# Design review of a nanobody against UPF0235 protein AUH19_09720

The starting design was a 121-residue nanobody modelled against the strands and adjoining loops of UPF0235 protein AUH19_09720, from Verrucomicrobiota. Every structure and binding effect described here was computed rather than measured.

Target sequence: MICRMAILRVHIVPNAKTDSVVGEHGGAVKIKLRAQTVEGQANAALVRFLAEQMKLPRHAIVLQRGHKSRDKLIRVDGLSQEDVRPRLLEN

Starting design: QVQLQESGGGLVQPGGSLRLSCAASGFTFKDNAMYWVRQAPEKGLEWVSTIDAYSGITYYKESVKGRFTVSRDNAKNTLYLQMNSLKPEDAAQYYCATLVEDDSGEATEYRGQGTQVTVSS

A model of the two together, with the target as the first chain:
Amino acid sequence: MICRMAILRVHIVPNAKTDSVVGEHGGAVKIKLRAQTVEGQANAALVRFLAEQMKLPRHAIVLQRGHKSRDKLIRVDGLSQEDVRPRLLEN
Amino acid sequence: QVQLQESGGGLVQPGGSLRLSCAASGFTFKDNAMYWVRQAPEKGLEWVSTIDAYSGITYYKESVKGRFTVSRDNAKNTLYLQMNSLKPEDAAQYYCATLVEDDSGEATEYRGQGTQVTVSS
Repeated sequence: MICRMAILRVHIVPNAKTDSVVGEHGGAVKIKLRAQTVEGQANAALVRFLAEQMKLPRHAIVLQRGHKSRDKLIRVDGLSQEDVRPRLLEN
Repeated sequence: QVQLQESGGGLVQPGGSLRLSCAASGFTFKDNAMYWVRQAPEKGLEWVSTIDAYSGITYYKESVKGRFTVSRDNAKNTLYLQMNSLKPEDAAQYYCATLVEDDSGEATEYRGQGTQVTVSS
């Protein structure tokens, strides 16, 4: 299963009305989350959101770093870098 | 410099147990997810398990669920893999791994040299 992975930089905006991809800025994908914080619930919500958007099991979406930060580094297993963008931005 | 060093491999009979360790340095261990991969002869690298940063949600390849337990000790910068009920198909070189972001924002994967697990009757 492994050897293909993508690295996704995410900037989260908490306290949104919906979970959604807003766009890109500075090499990061901006994502609104309903969660009120940037850790705990936000991390779980982000992983779930990304897995659903990319049609991947949850274990393929790993919060690599940034658990207490709005700026997060995500490892996506089972996709190449060029496959991640279409699944996030065009669905 | 990022360094990862695995230990604890060996020869075990089917059904036996081993505990692998991975000593880490050169990055902020507690802030990084860590994972185990393995490589059997004639096969590519295969993901085995991941543990999230801090208090760590764990994930497992389906074929090892219930038999393997990944854990970490952030005070000792050490990652562990407890392997129980070992099967011949678990024989492989086992590596711990992580991604570390440099100052430019590029993330690089690091693995140690690995530790051999052999399962034979």

Numbering is sequential along each chain and follows no antibody scheme. Residues belong to the nanobody unless marked as the target's.

A33 in CDR1 and T98 and L99 in CDR3 all hydrogen-bonded to target Q64. CDR3 also covered target M5, I7 and L73, and its E101 formed a salt bridge with target R9. Y35, T50 and L99 met target R75. Framework residue W47 rested on target I2 and H59, while CDR2 extended to target H67 and K68.

Each round altered the template, meaning the best design up to that point.

## 1. N32Y

The replacement N32Y was predicted to improve binding and entered the template. In CDR1, the asparagine had only grazed target Q64 and R65, whereas tyrosine lay against R65. An aromatic ring offers arginine a broad surface, which probably outweighed the loss of E101's salt bridge with target R9.

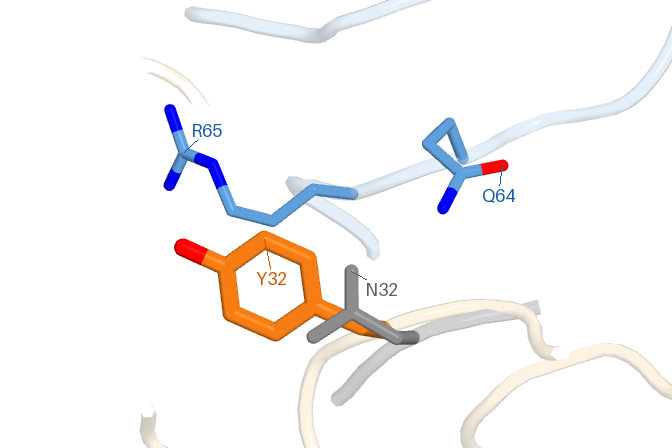
N32Y beside target Q64 and R65, with the old side chain gray, the new one orange and target residues blue. Each close-up shows one of several predicted models, with close polar atoms joined by dashes; the text counts only contacts that most of the models share.

## 2. D31E

D31E left predicted binding about the same and was not kept. This CDR1 aspartate had skimmed target Q64, R65 and G66, and the longer glutamate formed a salt bridge with R65. The cost of desolvating and ordering a flexible charged side chain may have cancelled the benefit.

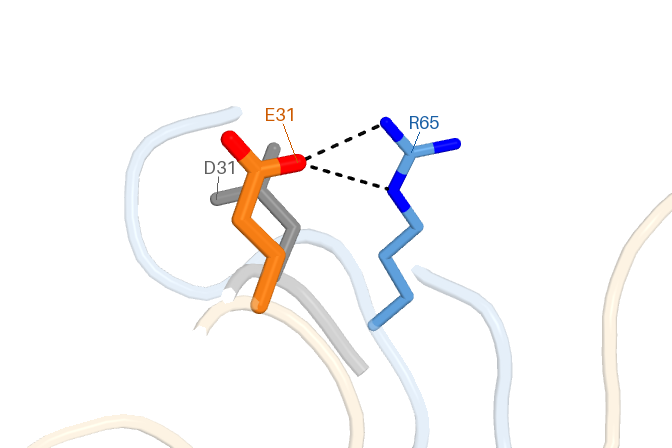
D31E beside target R65.

## 3. Y54F

The calculation was indifferent to Y54F, so tyrosine stayed. Either ring at this CDR2 position rested against target H67 and K68, suggesting that the hydroxyl contributed little.

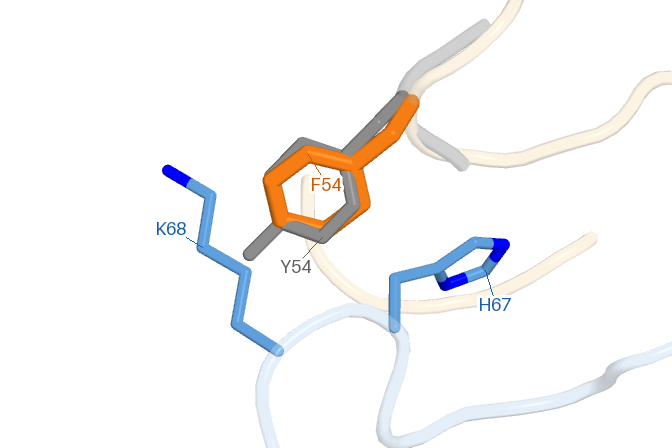
Y54F with target H67 and K68.

## 4. Y32A

Y32A was strongly disfavored by the calculation and was dropped. Alanine removed the ring that had covered target R65, and the nanobody could no longer be placed reliably. This supported the inference that the ring helped seat CDR1.

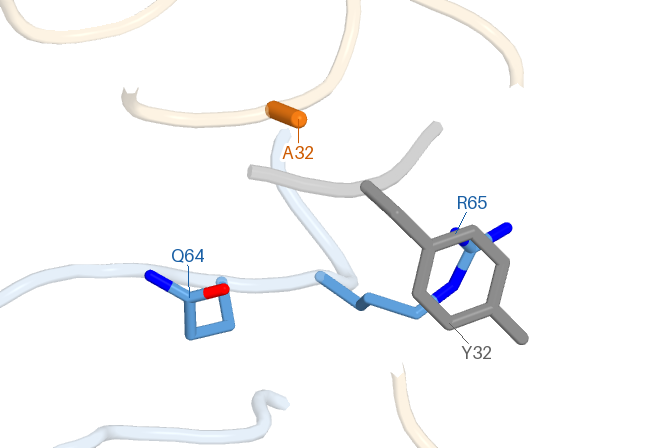
Y32A near target Q64 and R65.

## 5. S55L

S55L made no appreciable difference to predicted binding, and the template stood. The CDR2 serine had brushed target H67, while leucine found no lasting partner for its hydrophobic surface. Neighboring Y54 gained contact with target G40, including a hydrogen bond to its backbone, without evident benefit.

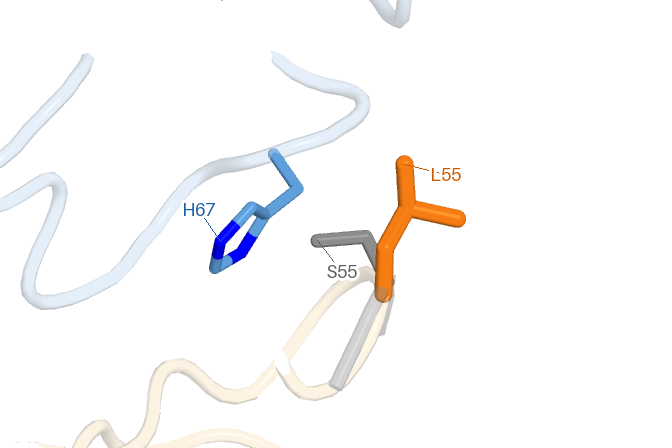
S55L and target H67.

## 6. T98E

T98E gave a far poorer predicted binder and was discarded. The CDR3 threonine had hydrogen-bonded to target Q64; with glutamate, no dependable binding arrangement emerged. A longer, charged side chain probably fitted badly where CDR1 and CDR3 converged.

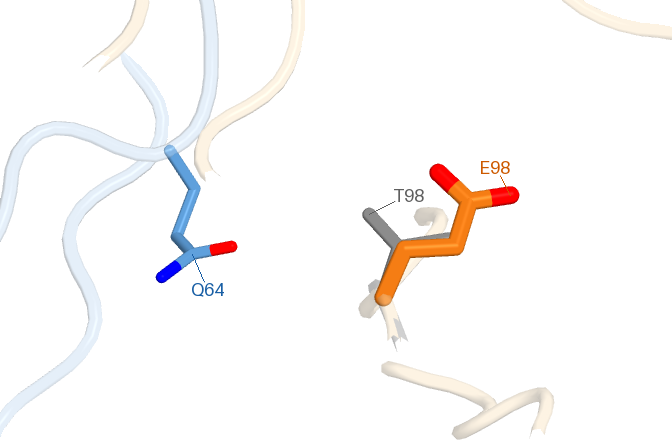
T98E beside target Q64.

## 7. A33Y

A33Y was predicted to impair binding severely, so alanine remained. A33 had nestled against target Q64 and hydrogen-bonded to it backbone to backbone. The variant's placement was uncertain, but a bulky ring would plausibly prevent the main chains from approaching so closely.

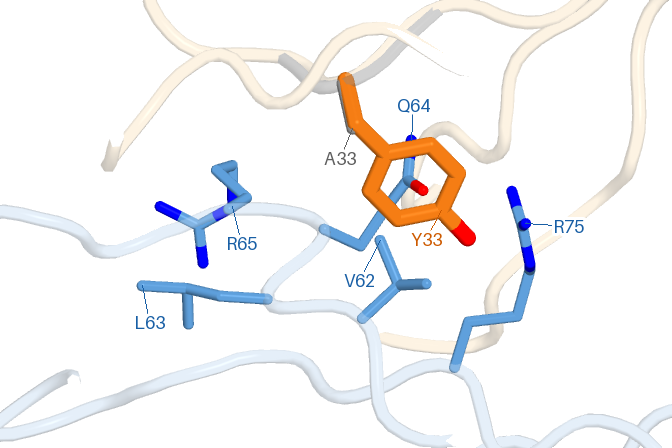
A33Y laid onto the earlier design's pose, with target V62, L63, Q64, R65 and R75.

## 8. E101Y

The calculation heavily disfavored E101Y, which was not adopted. In the template, this CDR3 glutamate formed a salt bridge with target R65, whereas the variant had no convincing position on the target. Loss of the negative charge, added bulk or both could have been responsible.

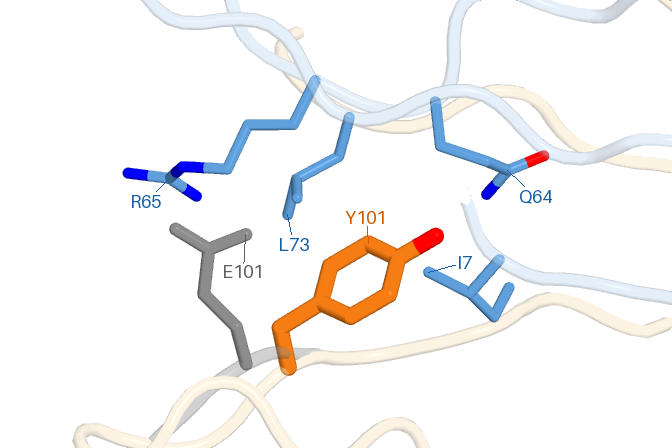
E101Y among target I7, Q64, R65 and L73.

## 9. Y54D/Y59S

Y54D/Y59S was a better predicted binder and became the template. Both CDR2 tyrosines gave way to small polar residues. D54 kept the contact with target H67 but not K68, and S59 still touched target H59. An acid may suit this basic neighborhood, but the contacts did not explain the gain, and neither replacement was tried alone.

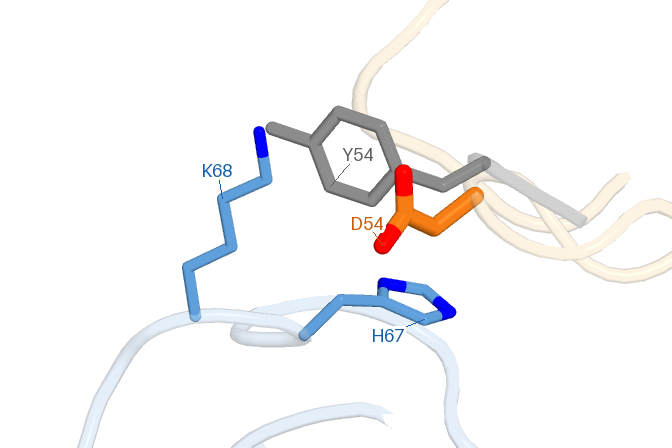
Y54D with target H67 and K68.

## 10. L99K

Predicted binding was greatly impaired by L99K, and leucine was retained. From CDR3, L99 had fitted among target M5, I7, Q64 and R75, with its backbone hydrogen-bonded to Q64. The lysine variant could not be positioned with confidence, probably because it brought a positive charge to a partly hydrophobic patch beside an arginine.

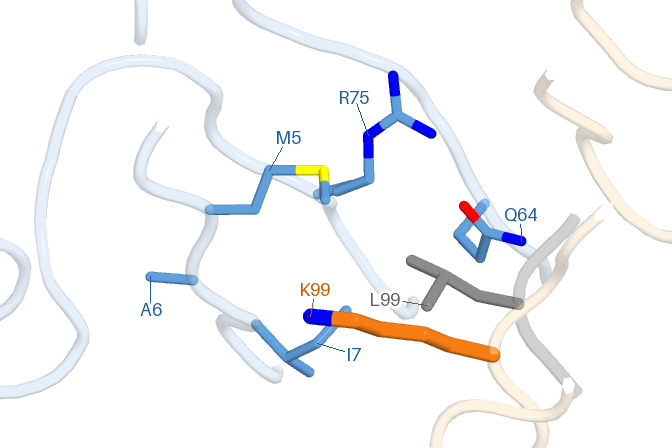
L99K among target M5, A6, I7, Q64 and R75.

## 11. A33M

A33M was a much poorer predicted binder and was set aside. Alanine's close pairing with target Q64 gave way to a poorly defined complex. Flexible methionine thus fared like rigid tyrosine, pointing to limited room at this position.

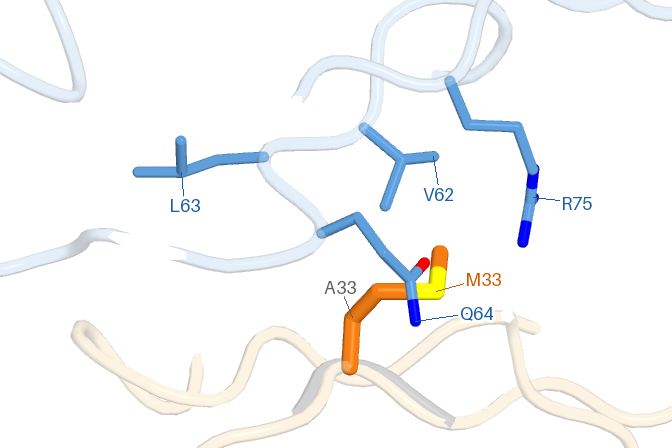
A33M superimposed on the earlier design's pose, with target V62, L63, Q64 and R75.

## 12. T50I

T50I was sharply disfavored by the calculation, leaving the template unchanged. Isoleucine preserved this CDR2 position's contact with target V62 but lost the hydrogen bond to target R75. Y32 gained a hydrogen bond to target R65, which did not compensate. The threonine hydroxyl probably mattered, although isoleucine's extra bulk may also have contributed.

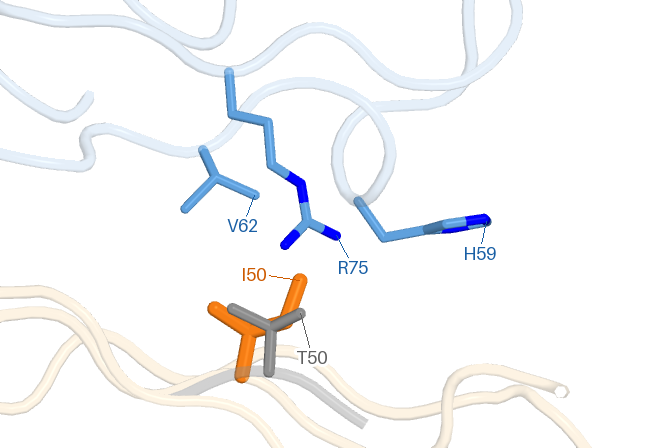
T50I with target H59, V62 and R75.

## 13. A107V

The calculation favored A107V, and it was carried forward. This CDR3 alanine had touched target I7, and valine reached target L73 as well. Meanwhile, L99 lost contact with target I7 and E101 with target L73, and Y32 gained a hydrogen bond to target R65. The branched side chain plausibly covered the hydrophobic strand surface better, though the surrounding shifts may have played a part.

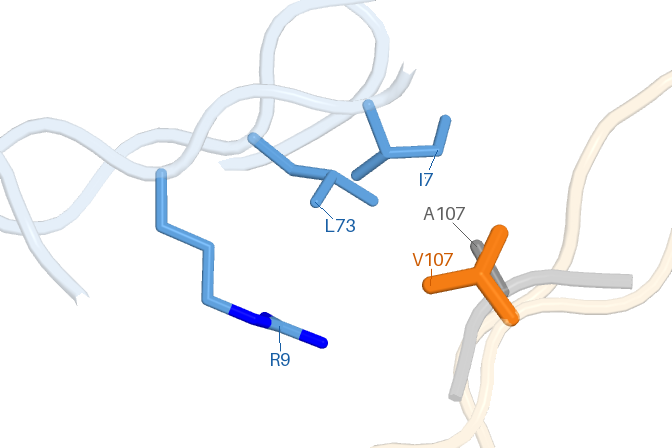
A107V beside target I7, R9 and L73.

## 14. D52L/S55Y

D52L/S55Y was neither favored nor disfavored by the calculation and was not taken up. In CDR2, D52 had lightly touched target L63, and leucine only skimmed target V62 and L63. Tyrosine at 55, like serine, had no stable partner. W47 lost contact with target H59 and T50 with target V62, at no apparent net cost.

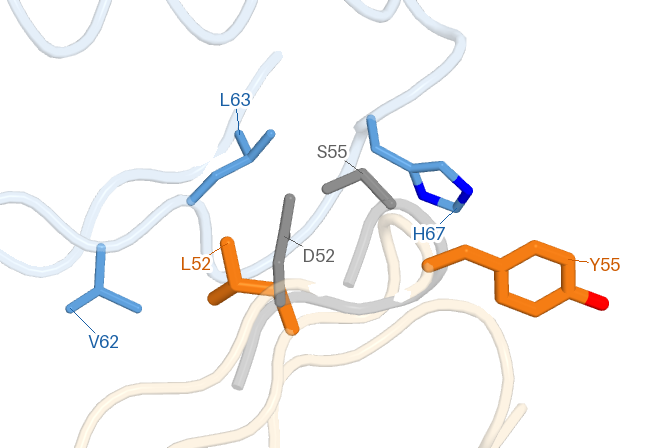
D52L/S55Y near target V62, L63 and H67.

## 15. Y32H

Y32H was predicted to impair binding greatly, so tyrosine stayed. Histidine still lay against target R65 but made no hydrogen bond to it, and E101's salt bridge to that arginine also disappeared. A ring alone seemed insufficient; tyrosine's reach and hydroxyl may have held the arginine where E101 could engage it.

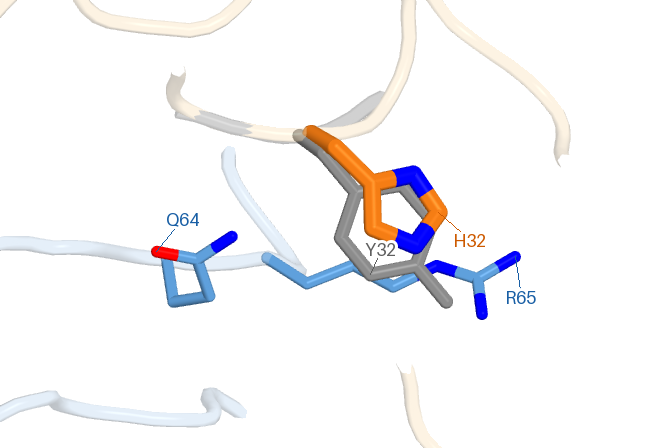
Y32H with target Q64 and R65.

## 16. D54T

D54T was a comparable predicted binder, and the template kept aspartate. Both side chains leaned on target H67, and framework residue E46 picked up a contact with target M1. A negative charge at 54 therefore looked unnecessary, weakening an electrostatic explanation for round 9.

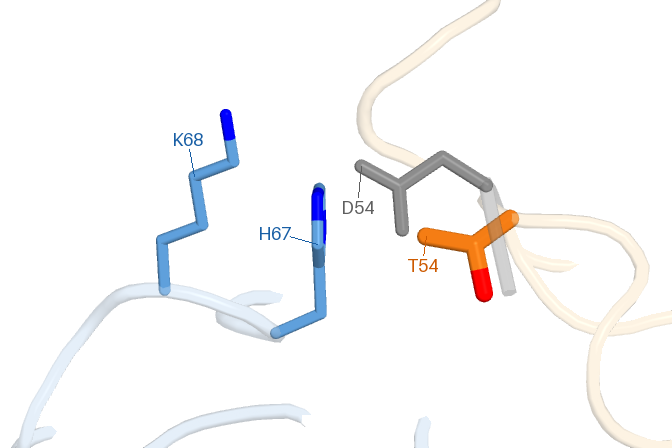
D54T near target H67 and K68.

## 17. Y35F/E101M

Y35F/E101M was disfavored by the calculation and was not retained. In CDR1, phenylalanine maintained tyrosine's contact with target R75. Methionine exchanged the salt bridges with target R9 and R65 for contact with target L73, and G105's backbone lost its hydrogen bond to target R9. The missing charge was a plausible cause, but its effect could not be separated from that of removing Y35's hydroxyl.

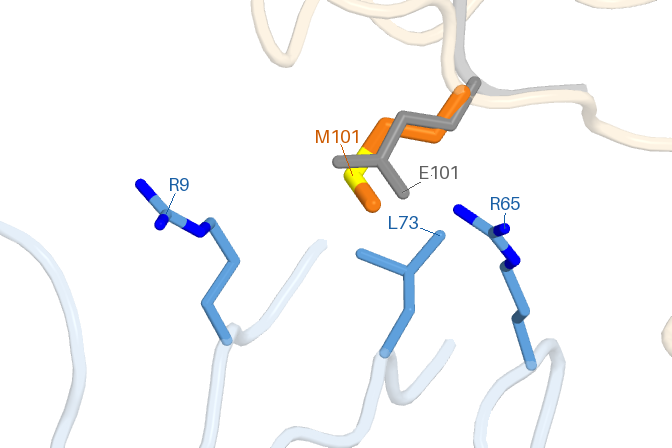
E101M with target R9, R65 and L73.

## The resulting design

The best design came from round 13 and carried N32Y/Y54D/Y59S/A107V. It was a far better predicted binder than the start, with moderate confidence in its modelled interface.

Final sequence: QVQLQESGGGLVQPGGSLRLSCAASGFTFKDYAMYWVRQAPEKGLEWVSTIDADSGITSYKESVKGRFTVSRDNAKNTLYLQMNSLKPEDAAQYYCATLVEDDSGEVTEYRGQGTQVTVSS

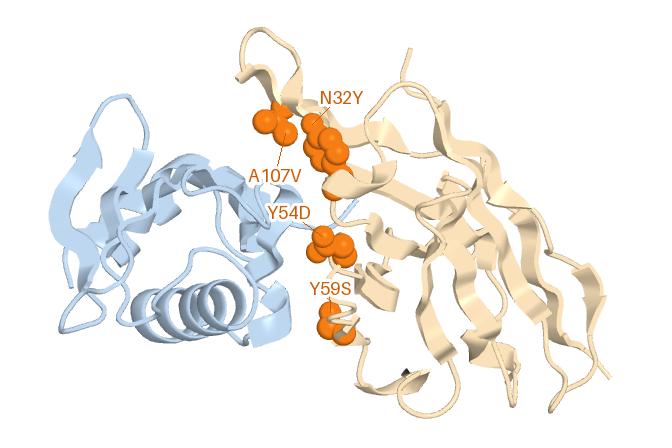
The final complex, with the target pale blue, the nanobody pale orange and side chains that differ from the start as orange spheres.

## What this target wants from a binder

The predictions favored a close fit around target Q64, with small alanine at 33, hydrogen-bonding threonine at 98 and hydrophobic leucine at 99. Over target I7 and L73, they preferred valine to alanine at 107.

They also favored polar partners for the target's arginines: tyrosine at 32 for target R65, glutamate at 101 for target R9 and R65, and threonine at 50 for target R75. Y35 and W47 supplied aromatic contacts, though neither was varied alone.

Positions 52, 54 and 55 tolerated the replacements tried, and small polar residues at 54 and 59 were favored as a pair. The calculations argued against bulk at 33, a smaller residue at 32, glutamate at 98, lysine at 99, isoleucine at 50 and giving up the acid at 101.